The target is the phage gp6-like head-tail connector protein.

Target sequence: MEETKQFHPLLAVFKERMKIFHDAEDGNLSRMLTSSEKAILDLTGAFDLSDSRTEELVLERARYLYNDQVEFFFTNFQGELLELSLQNHPIGGKEC

Starting nanobody, numbered sequentially along the chain: QVQLQESGGGLVQAGGSLRLSCAASGNISGIFAAGWYRQAPGKEREFVAGIFIGQPPFYADSVKGRFTISRDNAKNTVYLQMNSLKPEDTAVYYCAVVVPLDPSGTYYAAYWGQGTQVTVSS

Structure prediction before any mutation:
């Protein structure tokens, strides 16, 4: 949804984490982050990345994509994804 | 209004089996995600099993191969089949579900059950 001339806000953080010191892949890395954000927001019900747990999941999914390992991401993080989904959606039951 | 009714707990000898049920009633069109959690006396609540719509189920290491989570979409019910039960499985088991509140799937809510006791004697 973002404009084509702007990169994902997490690009700089992601490049530091991955130890990528050049700009040659910025477009591809930004697309990986954008794809990962959408996947995480869809699974957890979060509205944005203001919760650091949600941000970390986006960074981790993008790392799995970058390493051609995205098929293992859900298996490794499914517990955290479920916990966030239970917390991010409004409590409508007896506990609220 | 959505309500959860848990059932199926009780006393069983080690090596035995129980099936827990968590029935969601009210104005819902399905279950997006579900989990079972348990809490033994003096311990923190821990994750047991979970399932997201369209994904394989997943389990805590301590129950893999012994427990199976499943859904019956027609009944809006989540199950936990517990086989080869051990005394350390003794706990109150809670189901939790995330359900859509509208047909378009725009609004979701989480619900927790009241808990059902499972006691495994040696």

All structures and binding outcomes described here were predicted computationally, and none was measured in an experiment.

The first step, A110S in CDR3, was predicted to strengthen binding. The starting nanobody had no reliable binding geometry, whereas the variant settled with Ser110 against the target's Leu86 and His89. The serine hydrogen-bonded to the backbones of both, and its own backbone paired with that of target Pro90. A small polar side chain may have helped align the two chains, and this design became the incumbent.

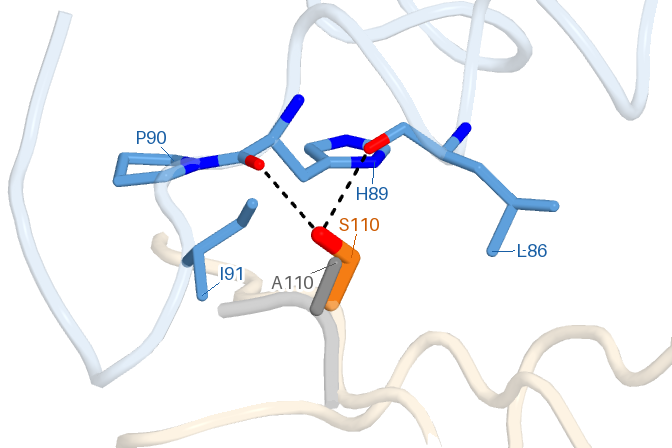
A110S is shown near target Leu86, His89, Pro90 and Ile91, with the old side chain gray, the new one orange and target residues blue. In every panel, a dashed line is a polar contact in that particular model; the description keeps to bonds found in a majority of the models.

Next came P57V + F58S + V98L, which the calculation disfavored. In the incumbent, Pro57 of CDR2 had no consistent partner, but its neighbor Phe58 lay against target Gln78 and Leu82, and Val98 of CDR3 met target Ser85, Leu86 and His89. The variant could not be placed reliably. Removing an aromatic ring or enlarging a fitted side chain could each have contributed. The incumbent was retained.

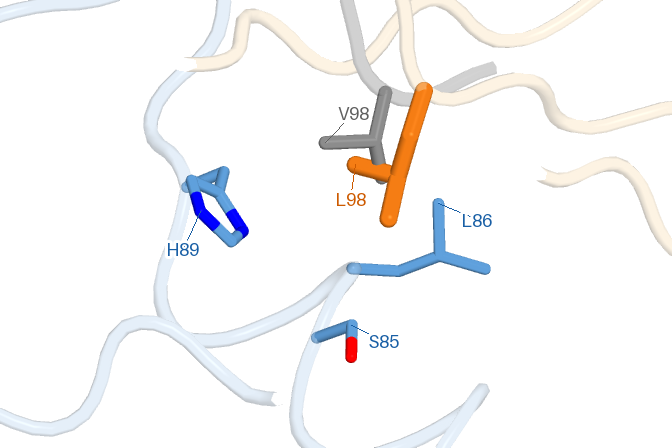
V98L is shown with target Ser85, Leu86 and His89.

The change S110L was expected to reduce affinity greatly. The binder's Ser110 had lain close enough to hydrogen-bond with the target backbone at Leu86 and His89, and with leucine no dependable arrangement emerged. The larger, branched side chain probably did not fit where the chains approached so closely. Serine stayed.

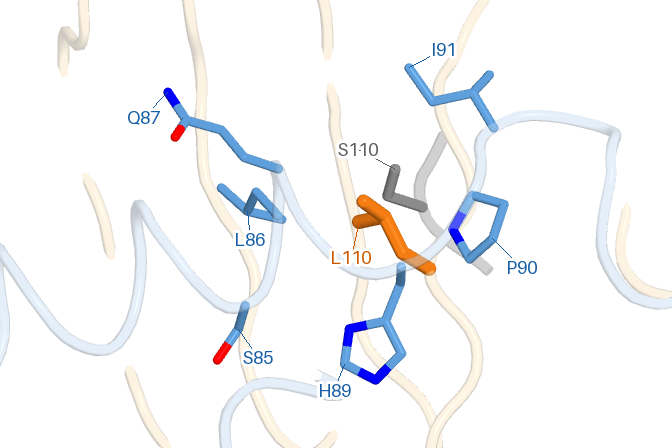
S110L is shown beside the target stretch from Ser85 to Ile91.

The combination A33Y + G35D + F52L was predicted to destabilize the complex severely and was dropped. Ala33 and Gly35 of CDR1 had only grazed target Leu82, while Phe52 of CDR2 had covered a hydrophobic patch of target Leu43, Phe74, Leu81 and Leu82. The variant had no well-defined position on the target. Added bulk, a charge beside a leucine and the loss of a ring were all plausible causes, which this step could not separate.

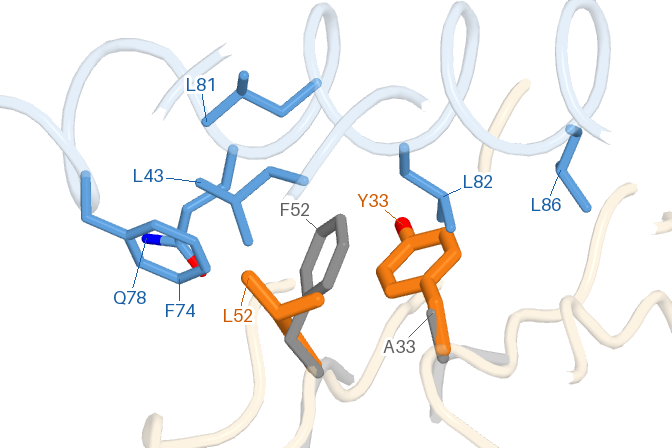
F52L and A33Y are laid onto the earlier design's pose, near target Leu43, Phe74, Leu81 and Leu82.

With Y108R in CDR3, affinity was expected to rise. Tyr108 had rested on target His89. Arginine kept that contact, reached target Gly45 and formed a hydrogen bond to the backbone of target Asp42, probably helped by its length and its hydrogen-donating tip. Elsewhere, the binder's Tyr107 gained contact with target Phe47, and its Trp112 left target Leu86. The variant became the incumbent.

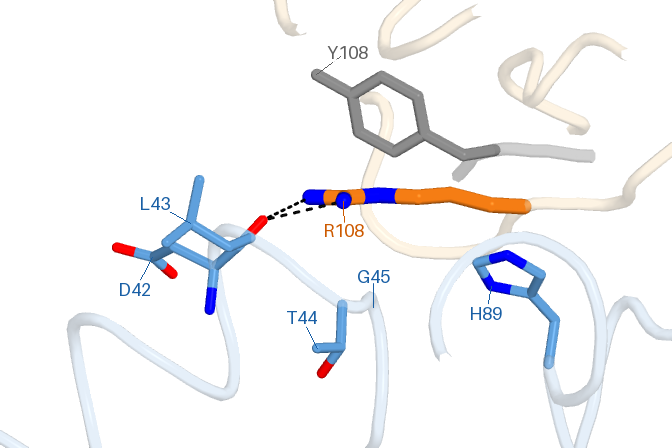
Y108R is shown with target Asp42, Leu43, Gly45 and His89.

The calculation favored F52W + Q55R + P57G, all in CDR2. Trp52 kept the phenylalanine's contacts with target Leu43, Phe74, Leu81 and Leu82, gave up Ser85, and added a hydrogen bond to the Gln78 backbone. Tryptophan can serve both roles because its broad ring carries an NH group. Arg55 lay on target Phe74 as glutamine had, and Gly57, like proline, had no regular partner.

Other contacts shifted as well. The binder's Phe58 gained target Gly79 and its Trp112 returned to Leu86, while its Tyr107 left target Phe47 and its Arg108 left Gly45. No single change could be credited, and all three were carried forward.

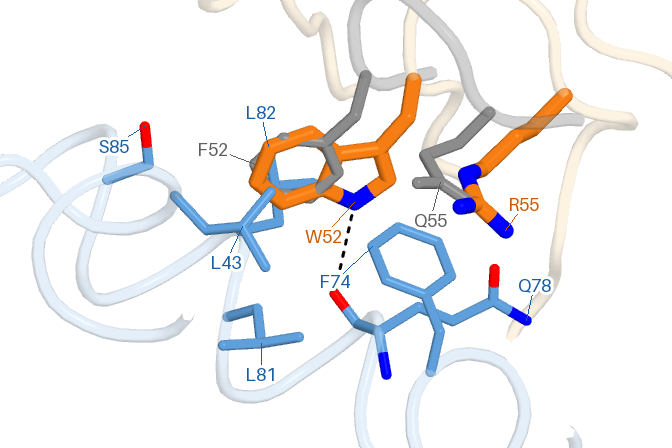
F52W and Q55R are shown with target Leu43, Phe74, Gln78, Leu81 and Leu82.

G35R in CDR1 was predicted to be very harmful. The binder's Gly35 had only brushed target Leu82, but arginine there left no credible model of the complex. Together with the earlier aspartate variant, this suggested little room for a large or charged group beside that leucine. Glycine was kept.

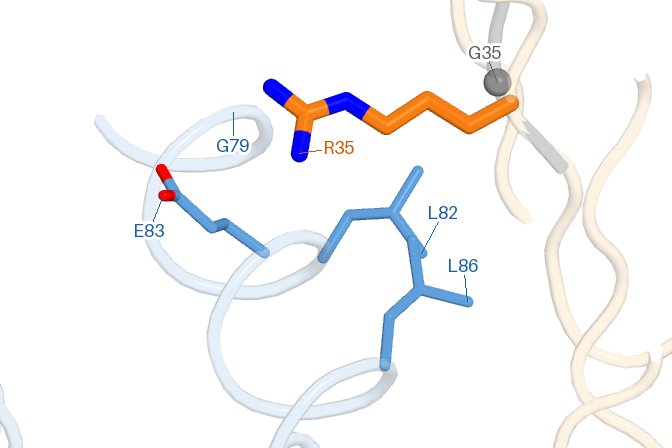
G35R is shown near target Gly79, Leu82, Glu83 and Leu86.

The CDR3 pair R108F + Y111H was predicted to weaken binding. Phe108 still touched target His89 but could not reproduce arginine's hydrogen bond to the Asp42 backbone. Tyr111 had lain over target Gly92 and Gly93, where the absence of side chains lets a ring approach the backbone, and the smaller His111 found no lasting contact. Either loss might have mattered, and the incumbent stood.

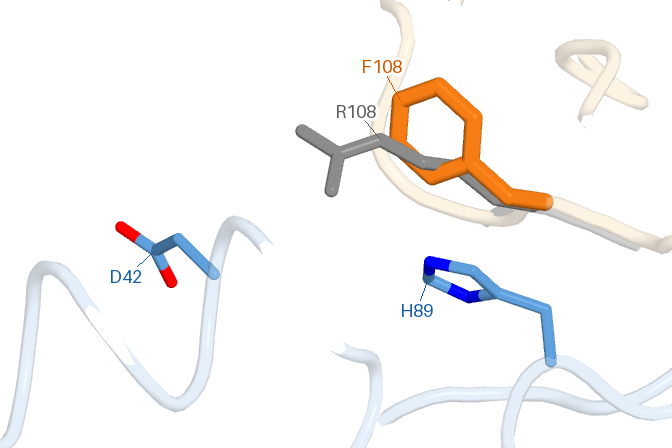
R108F is shown with target Asp42 and His89.

A large loss of affinity was expected for R55G in CDR2. The binder's Arg55 had lain against target Phe74, and glycine had no side chain to do so. The binder's Trp52 also lost target Leu43, and its Val98 lost His89. New hydrogen bonds, including one from Arg108 to the target backbone at Leu43, did not compensate. The arginine, which was retained, probably helped seat CDR2, and glycine may also have loosened the loop.

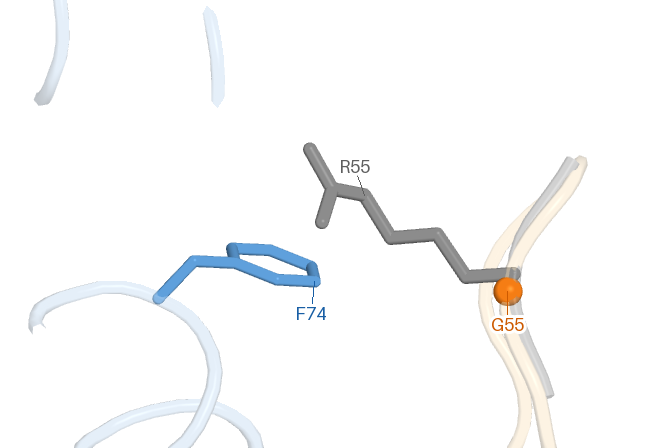
R55G is shown with target Phe74.

The calculation strongly disfavored A33F + A34I + S110D, and the changes were discarded. Both CDR1 alanines had made only glancing contact with target Leu82. The binder's Ser110 had by then been pairing its backbone with target Pro90 and Gly92, besides its bonds to Leu86 and His89. No trustworthy complex was obtained for the variant. Crowding in CDR1 or a negative charge near backbone carbonyls could have been responsible.

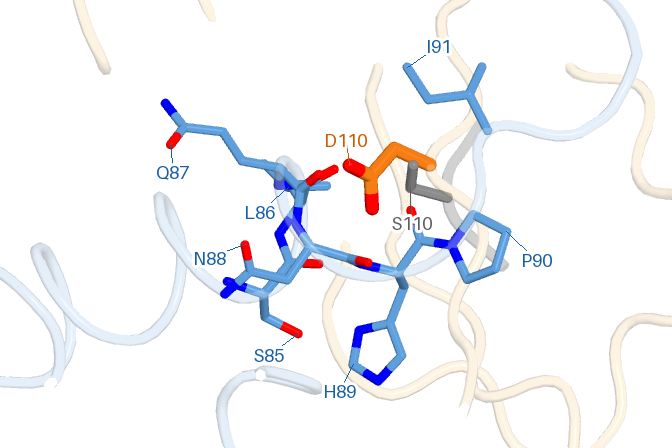
S110D is laid onto the earlier design's pose, beside the target stretch from Ser85 to Ile91.

For G50V + Y111L, the prediction was much weaker binding. In CDR2, Gly50 had scarcely reached target Leu82, whereas valine pressed on both Gln78 and Leu82. In CDR3, Leu111 met target Ile91 instead of Gly92 and Gly93. Other binder residues gained contacts, including framework Tyr37 with target Leu82, but Phe58 lost target Gly79 and Leu82, and Val98 lost His89. The new packing apparently displaced a better arrangement, so the incumbent remained.

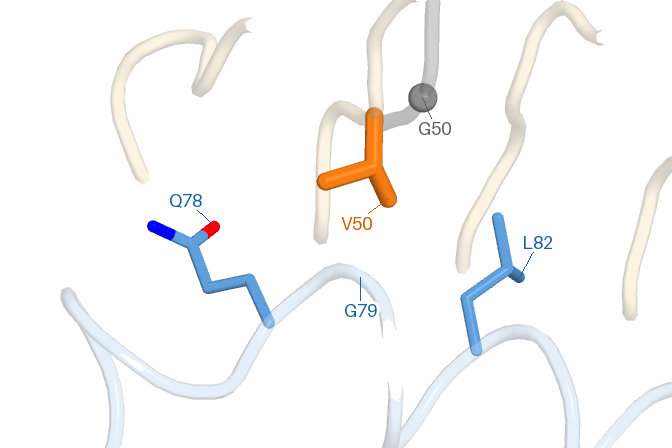
G50V is shown with target Gln78, Gly79 and Leu82.

G50S alone was also predicted to destabilize the complex greatly. Even this small side chain, replacing the binder's glycine at the edge of target Leu82, left the binding geometry uncertain. Glycine, which stayed, may have been needed for the space it left or for the backbone shapes it allowed.

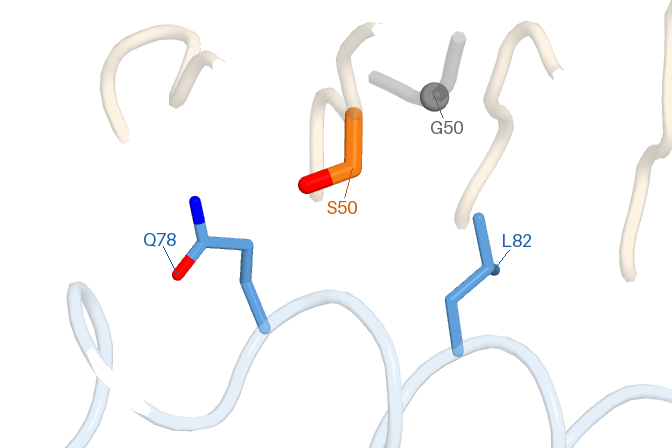
G50S is shown with target Gln78 and Leu82.

The step S29Y + S110A was expected to enhance affinity. Position 29 in CDR1 had no persistent target contact as either serine or tyrosine, although the nearby Phe32 now reached target Leu43. Ala110 lacked serine's hydrogen bonds to target Leu86 and His89, yet still lay on Leu86 and paired its backbone with Pro90 and Gly92. The hydroxyl was therefore dispensable in this setting, and small size appeared to matter more. Tyr29 may have influenced CDR1 indirectly, but the contacts did not establish the source of the gain. Both changes entered the incumbent.

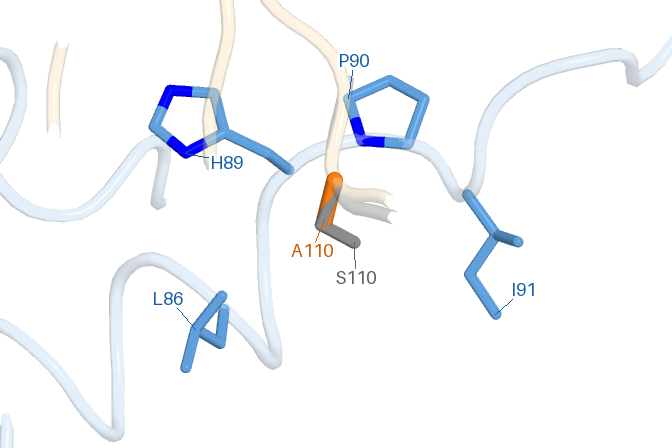
S110A is shown with target Leu86, His89, Pro90 and Ile91.

F32L in CDR1 was predicted to be harmful. The binder's Phe32 had touched target Leu43, and leucine made no sustained contact. Hydrophobicity alone seemed insufficient without the reach of the ring, and phenylalanine was kept.

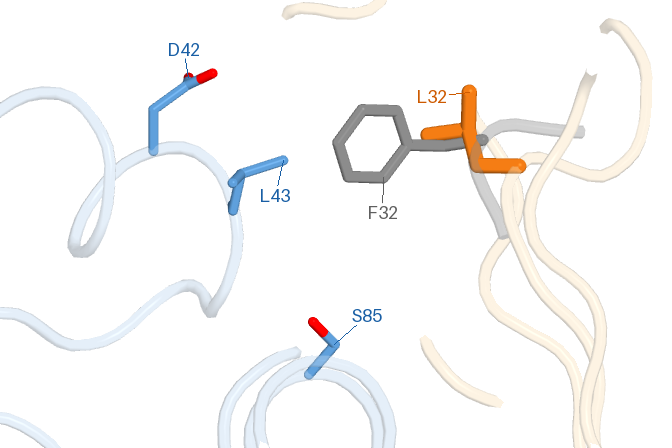
F32L is shown near target Asp42, Leu43 and Ser85.

Binding was predicted to weaken sharply with W52F + R55A + R108F. The binder's Phe52 still covered target Leu43, Phe74, Leu81 and Leu82, its Ala55 still touched Phe74, and its Phe108 still met His89. What disappeared was polar: the hydrogen bond from Trp52 to the target's Gln78 backbone, and both the backbone hydrogen bond and a salt bridge that Arg108 made with target Asp42 in this incumbent. These links probably mattered collectively, and the variant was set aside.

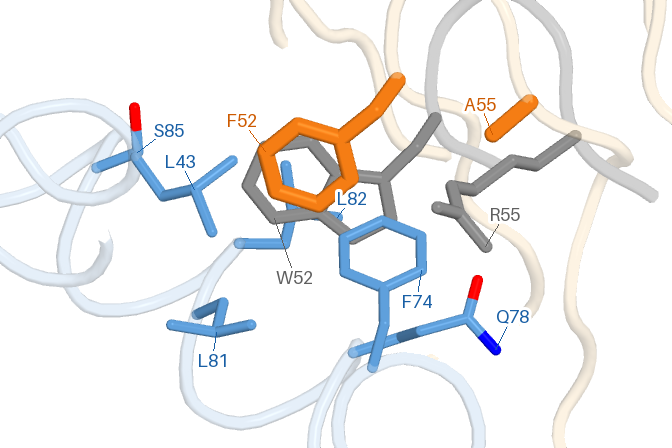
W52F and R55A are shown with target Leu43, Phe74, Gln78, Leu81 and Leu82.

The CDR3 changes V98L + R108N + A109Y were disfavored by the calculation. Leu98 kept target Ser85 and His89 but lost Leu86. Asn108, shorter than arginine and uncharged, kept target His89 but lost both links to Asp42. Tyr109 lay on target Pro90 and Gly92, which alanine had only skimmed, and the binder's Arg55 gained a hydrogen bond to target Thr75. The gains apparently did not offset the losses, and the incumbent was unchanged.

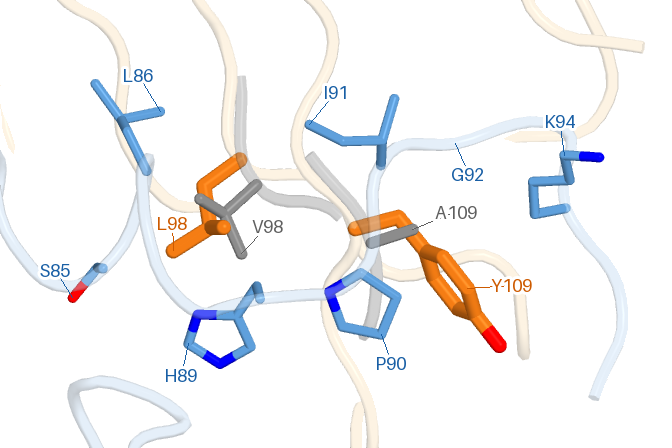
V98L and A109Y are shown with target Ser85, Leu86, His89, Pro90 and Gly92.

The best design overall carried S29Y + F52W + Q55R + P57G + Y108R, with position 110 back at its original alanine. It was predicted to bind far more strongly than the starting nanobody, through a confidently modelled interface.

Final sequence: QVQLQESGGGLVQAGGSLRLSCAASGNIYGIFAAGWYRQAPGKEREFVAGIWIGRPGFYADSVKGRFTISRDNAKNTVYLQMNSLKPEDTAVYYCAVVVPLDPSGTYRAAYWGQGTQVTVSS

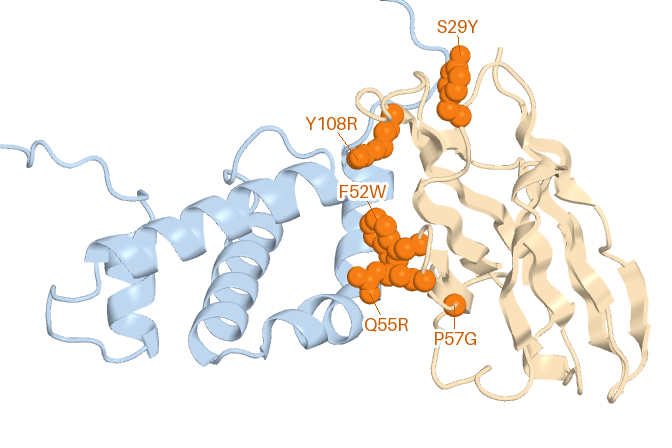
The final complex is shown with the target pale blue, the binder pale orange and the side chains that differ from the start as orange spheres.

Taken together, the predictions favored a binder that covered the target's hydrophobic helical surface and added a few polar anchors. On the patch formed by target Leu43, Phe74, Leu81 and Leu82, they favored a broad aromatic side chain at binder position 52, with tryptophan also bonding to the Gln78 backbone. It was supported by the binder's Phe32 on Leu43, a long side chain such as Arg55 on Phe74, and Phe58 across Gln78, Gly79 and Leu82. Target Leu86 was covered by the binder's Tyr37, Ala96, Val98, Ala110 and Trp112.

In CDR3, the predictions favored arginine at 108, long and positive enough to engage target Asp42 while resting on His89. They also favored a small residue at 110, compatible with backbone pairing to target Pro90 and Gly92, and designs that kept Tyr111 over Gly92. They argued against replacing the binder's Gly35 or Gly50 beside target Leu82, adding bulk at 110, or removing the side chain at 55. Larger residues at binder positions 33, 34 and 98, and aspartate at 110, appeared only in disfavored combinations, so the case against each was less certain.